# A nanobody at the surface of the acetyltransferase YdaF

The target was the ribosomal N-acetyltransferase YdaF from Betaproteobacteria.

Target sequence: MNPILLDFPDEITTKRLIIRCPRSGDGLAMHEAKTESIQQLRQFPASLPWAMHEPTADDAEIFCRQSHADFMSRSNLNMLVFLKETGQFVGASGLHRIDWEIPKFEIGYWCRTSLHGHGLITEAVSALSQFAFEHLKAKRLEIIADDLNTASWRVAEKAGFELEGILKNERSDPDGTLRNTRIYARTA

Starting nanobody (VHH), numbered sequentially along the chain: DVQLVESGGGLVQPGGSLRLSCAASGFIRRIYAMGWFRQAPGKEREFIGAIDVLFDKTFYAVSVKGRFTISRDNSKNTLYLQMNSLRPEDTAVYYCAAEEGFPFQGFRFDYWGQGTLVTVSS

No binder was made or tested; all structures and outcomes were computed.

## The CDR loops and the target's helices

In round 1, G106W in CDR3 was predicted to bind about as well as the starting design, the first incumbent. G106 had formed a backbone-to-backbone hydrogen bond with target S47, whereas the tryptophan lay against target P49. Binder L54, F59 and F102 also gained packing. The added nonpolar contact may have offset the lost bond, and the change was not kept.

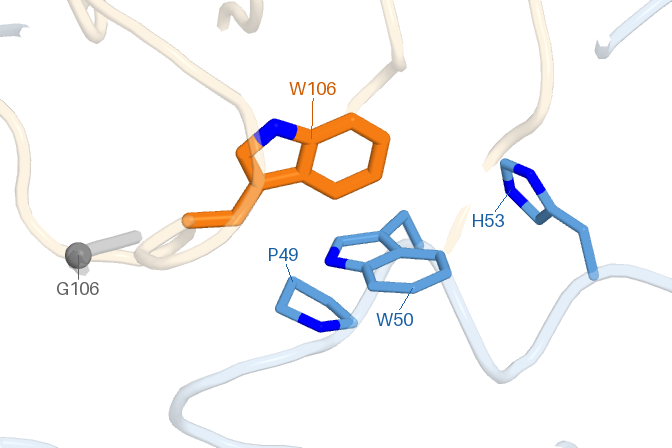
G106W near target P49, W50 and H53, with the old binder laid onto the new pose, the old side chain gray, the new one orange and target residues blue. These views use one predicted model apiece and draw its polar contacts as dashes; the text counts only contacts that most of the models share.

With F55Y engineered into CDR2 in round 2, the target was expected to find the binder an essentially unchanged partner. F55 had rested on target helix residues D59 and I62. The tyrosine kept D59 and exchanged I62 for target W50 and F63, so the site appeared to accommodate a hydroxyl without rewarding it. F55 stayed.

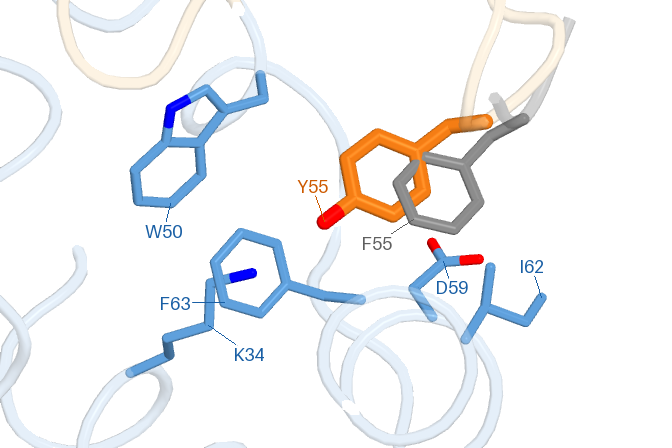
F55Y beside target W50, D59, I62 and F63.

Grafting R29G onto the incumbent's CDR1 in round 3 left its modelled grip about the same. The arginine had only grazed target S73, and the glycine only grazed target S75, suggesting that this side chain contributed little. The change was set aside.

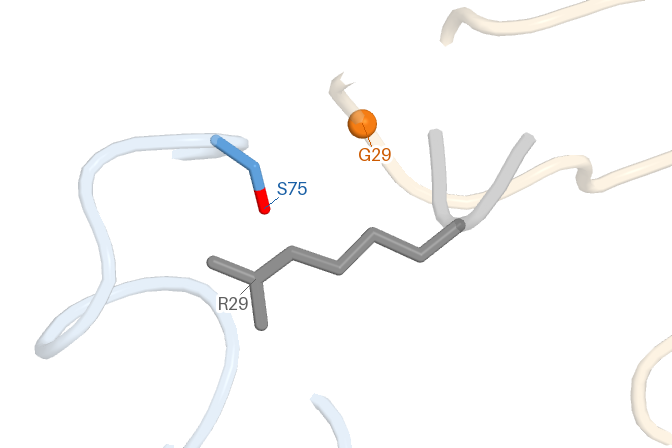
R29G near target S75, with the old binder superimposed on the new pose.

In round 4, F55P/G101A, in CDR2 and CDR3, was predicted to leave the binder holding the target less tightly. F55 had covered target D59 and I62, and G101 had brushed target N76 and H96, but the variant could not be placed reliably. Either proline's constraint on the backbone or the loss of glycine's flexibility might have disturbed a loop. Neither change was adopted.

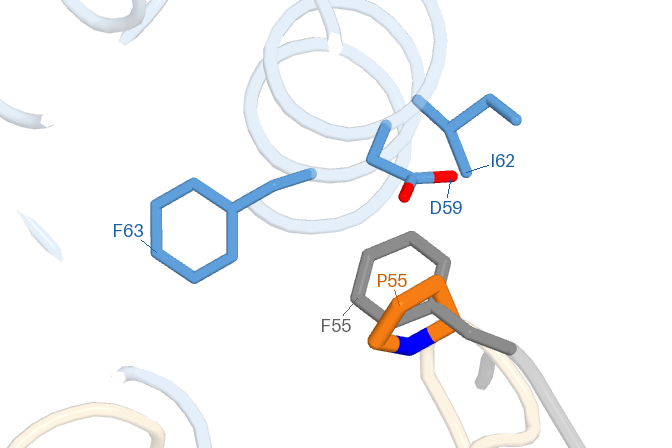
F55P with target D59, I62 and F63.

Once R30P/F102G was introduced into CDR1 and CDR3 in round 5, predicted binding became neither tighter nor weaker. Position 30 lost its hydrogen bond to the backbone of target I98, and position 102 its packing against target W50 and F63. Neighbours may have compensated: binder P103, Q105 and F107 gained contact with target F63, R97 and P174, respectively. The starting design remained the incumbent.

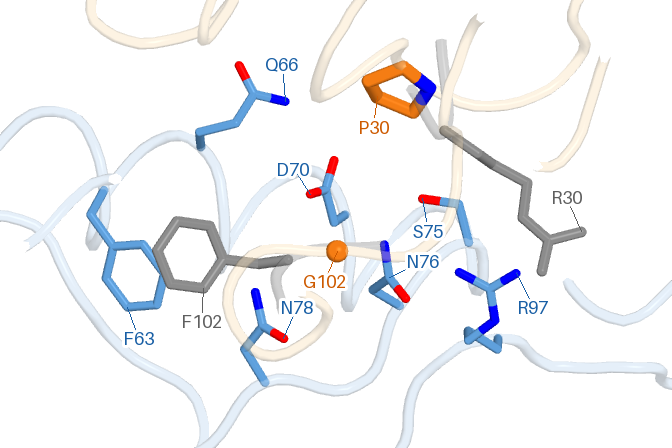
R30P/F102G among target F63, Q66, D70, S75 and N76.

## Around target R97 and E106

Versus the incumbent, the CDR3 pair G101S/D110E of round 6 was predicted to bind better. Where G101 had made only glancing contacts, the serine settled against target loop residue R97, and binder F104 gained packing with target S93. However, E110 lacked the salt bridge D110 had made to R97, and binder R108 lost a backbone hydrogen bond to the same residue. Better packing may have outweighed these losses, though neither change could be credited alone. Both were carried forward.

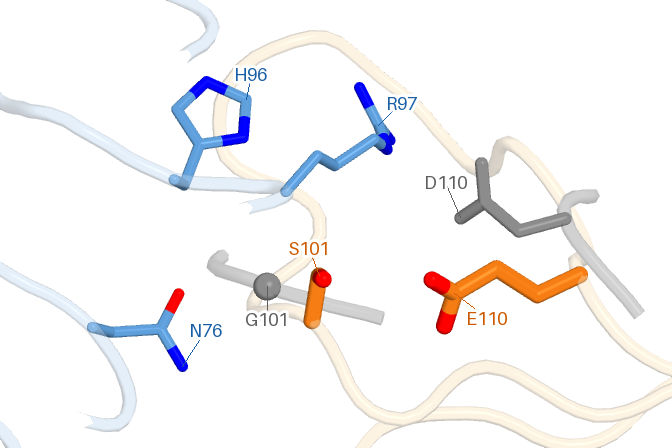
G101S/D110E with target N76, H96 and R97.

With F55Y/R108E built into CDR2 and CDR3 in round 7, the target was expected to find the binder a looser partner. Y55 kept target D59 but lost I62 and F63. R108 had lain near the positive charges of target R97 and R171; the glutamate formed salt bridges with both, but sat near the negative target E106. Since F55Y alone had been neutral in the starting design, the charge reversal was the likelier cause, perhaps through repulsion from E106. The pair was discarded.

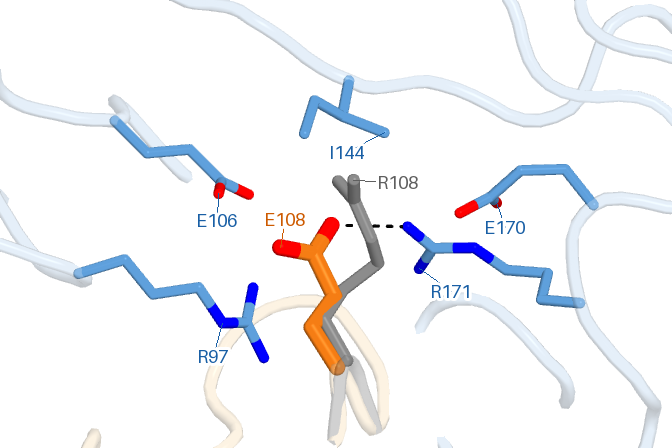
R108E among target R97, E106, I144 and R171.

Grafting P103S onto CDR3 in round 8 improved the modelled grip on the target. The proline had only skimmed target P49, W50 and R97. The serine nestled against target H96 and R97 and hydrogen-bonded to E106, on a target strand, while binder R30 gained a salt bridge to target D70. A small hydrogen-bond donor plausibly suited the E106 carboxylate, to which proline could donate nothing. This variant became the incumbent.

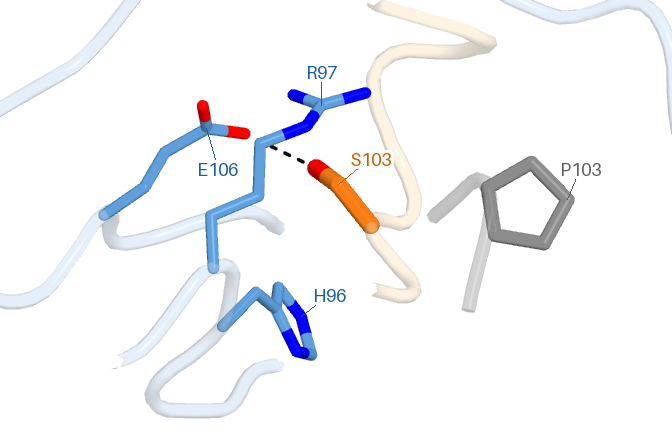
P103S beside target H96, R97 and E106.

In round 9, Q105S in CDR3 was predicted to leave the binder attached about as tightly. The glutamine had touched target I144 and hydrogen-bonded to the backbone of target Y109. The serine bonded instead to target R97 and E106, retaining a backbone hydrogen bond to target R171. The trade seemed even, and Q105 stayed.

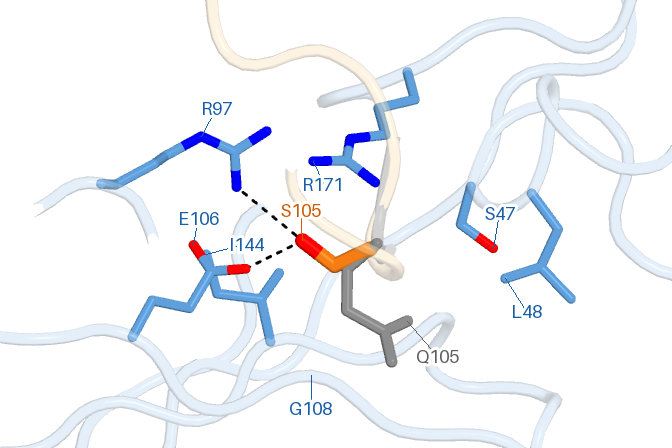
Q105S with target R97, E106, I144 and R171.

Once E99D was introduced into CDR3 in round 10, the design was computed to be neither a tighter nor a weaker binder. Both acids formed a salt bridge with target R97, which apparently tolerated the shorter side chain. Binder S101 gained hydrogen bonding to R97, while binder Q105 lost its bond to target Y109. The incumbent stood.

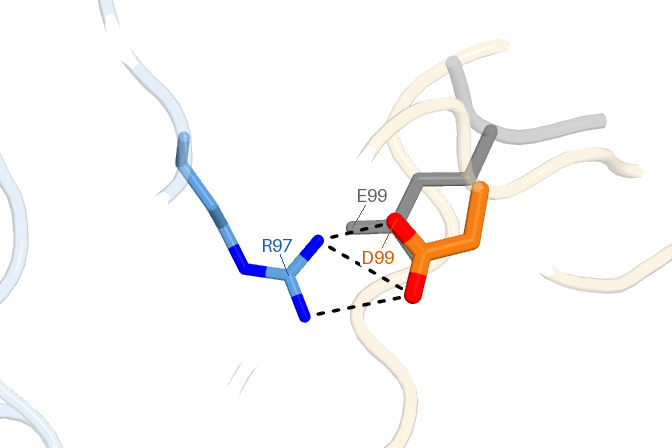
E99D next to target R97.

Versus the incumbent, Y32P/S103A in round 11 was predicted to bind far worse. It removed the CDR1 hydroxyl that had bonded to target D70 and the CDR3 hydroxyl that had bonded to target E106, and the proline may also have distorted CDR1. No dependable pose emerged, and the loss could not be assigned to either change. Both were dropped.

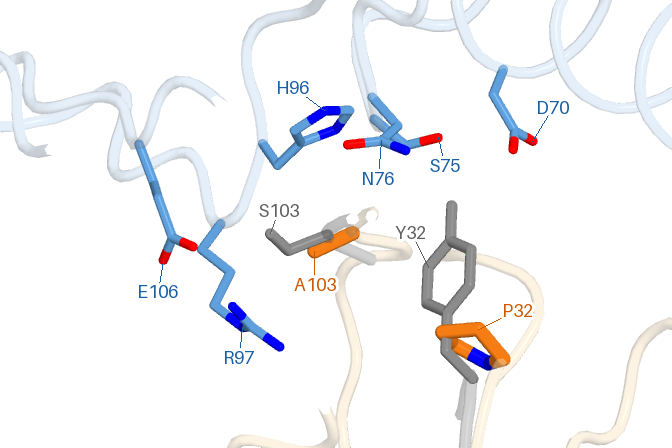
Y32P/S103A with target D70, H96, R97 and E106.

## The target's strands and the surrounding surface

With Q105Y engineered into CDR3 in round 12, the target was expected to find the binder a tighter partner. The glutamine's packing had been confined to target I144. The tyrosine gave up the hydrogen bonds to target Y109 and R171 but spread across target S47 and strand residues I144, A145, D146, R171 and T181, hydrogen-bonding to T181. A broad ring with a polar tip seemed to fill space that glutamine and serine had left open. Nearby, binder E110 replaced E99 in a salt bridge with target R97. The change was carried forward.

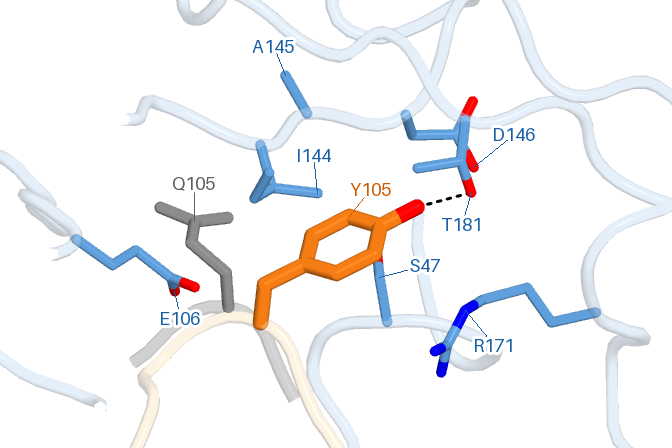
Q105Y among target S47, I144, A145, D146, R171 and T181.

Grafting F55L onto CDR2 in round 13 left the predicted grip essentially unchanged. Leucine still covered target D59 and I62, although it lost target F63. Together with round 2, this suggested that the helix accepted a sizeable, largely nonpolar side chain, aromatic or not. F55 was retained.

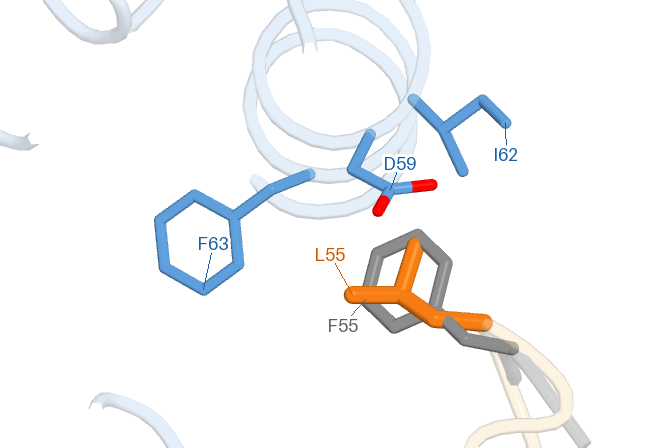
F55L beside target D59, I62 and F63.

In round 14, E100R in CDR3 was predicted to leave the binder holding the target far less tightly. The glutamate had made no lasting target contact and the arginine merely brushed target N76, so direct contacts did not explain the drop. The effect may have been indirect, since binder Y105 lost target S47 and A145 and gained R97 and G108, while binder R30 lost target Q66. The change was rejected.

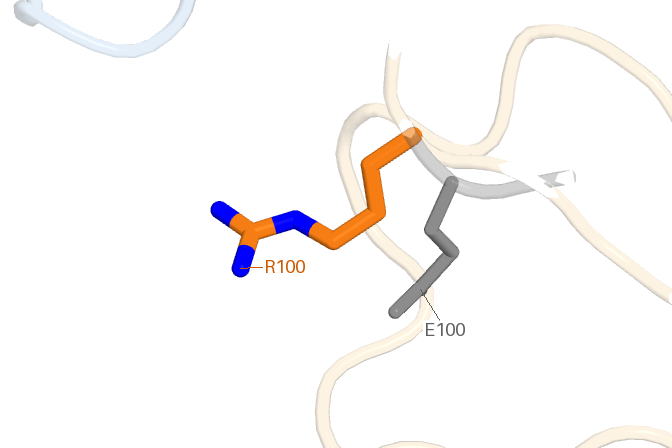
E100R, with no target residue close enough to be drawn.

Once Y105V was introduced into CDR3 in round 15, the design became a far weaker binder in the prediction. Of the tyrosine's broad footprint, valine kept only target I144, and it made a backbone hydrogen bond to target R97 while the bond to target T181 disappeared. The short, branched side chain presumably lacked both the reach and the hydroxyl for this surface. Y105 stayed.

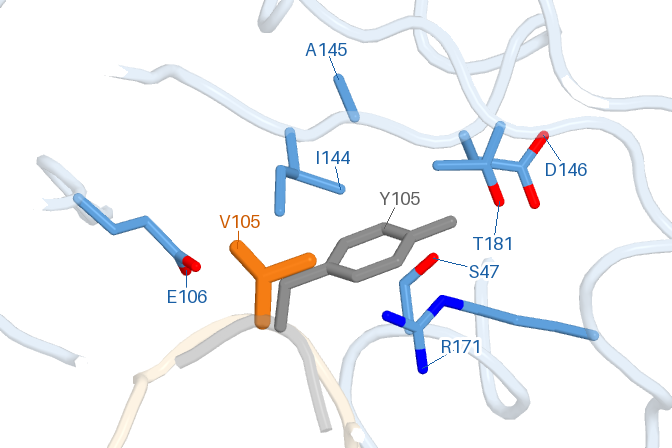
Y105V with target S47, I144, A145, D146, R171 and T181.

Versus the incumbent, F104K in CDR3 was computed in round 16 to bind far worse. The phenylalanine had occupied a pocket lined by target W50, F63, A92, S93, H96, G108, Y109 and W110. Lysine preserved only the packing and backbone hydrogen bond with W50. A flexible, charged side chain was probably a poor match for such aromatic, largely nonpolar surroundings, and it was not adopted.

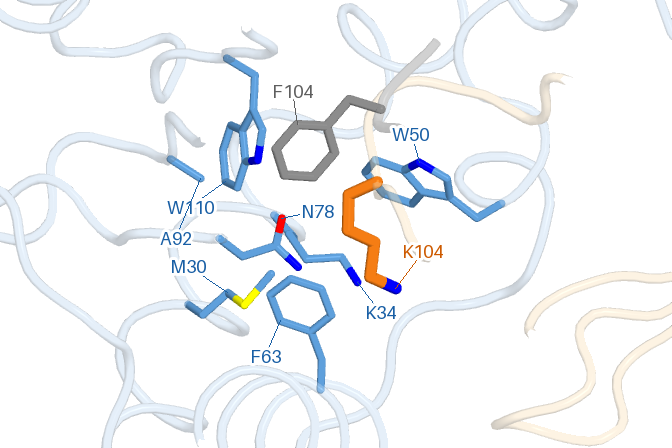
F104K among target W50, F63, N78, A92 and W110.

With S103P built into CDR3 in round 17, the target was expected to find the binder a looser partner. Restoring proline removed the hydrogen bond to target E106 and left only light contact with target P49 and R97. The pose shifted, and binder R30 lost its salt bridge to target D70, as did binder V62 its backbone bond to target P174. New hydrogen bonds from CDR1 to target Q66 apparently did not compensate. The result agreed with round 8, and S103 was kept.

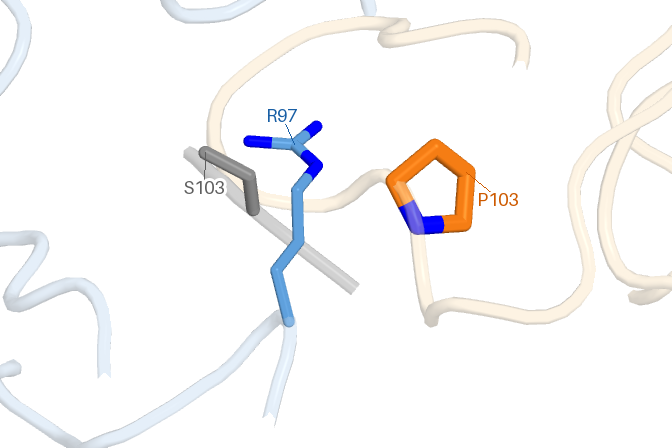
S103P near target R97, with the old binder overlaid on the new pose.

## The whole interface

The best design carried G101S/P103S/Q105Y/D110E, all in CDR3. It was predicted to bind far better than the starting nanobody, and its interface was modelled with confidence.

Final sequence: DVQLVESGGGLVQPGGSLRLSCAASGFIRRIYAMGWFRQAPGKEREFIGAIDVLFDKTFYAVSVKGRFTISRDNSKNTLYLQMNSLRPEDTAVYYCAAEESFSFYGFRFEYWGQGTLVTVSS

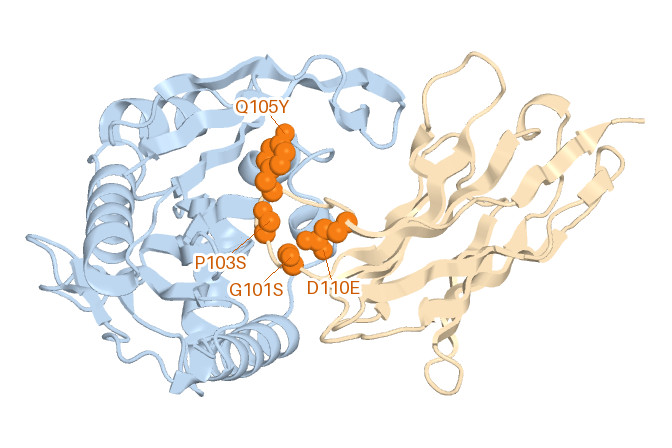
The final complex, with the target pale blue, the binder pale orange and the side chains that differ from the start as orange spheres.

The predictions favored an interface centred on binder positions 103 to 105: a small hydrogen-bond donor, serine, at 103 for target E106; phenylalanine at 104 for the pocket around target W50, F63 and W110; and tyrosine at 105 to span target I144 to D146 and bond to T181. They also favored S101 and E110, tested only as a pair, beside target R97. Arginine appeared preferable to glutamate at binder position 108, where it formed a salt bridge with target E106 despite the neighbouring positive charges.

Along the target's helices, binder position 55 accepted phenylalanine, tyrosine or leucine. Binder R30 and Y32 supplied polar contacts to target D70, and binder L54, K57 and F59 added further contacts, although none of these was varied alone. The changes tried at binder positions 29, 99 and 106, and at 30 and 102 together, made little predicted difference.

The predictions disfavored lysine at 104, valine in place of tyrosine at 105, proline at 103 and arginine at 100, even though that last position scarcely met the target. The combinations F55P/G101A, Y32P/S103A and F55Y/R108E were likewise ones to avoid.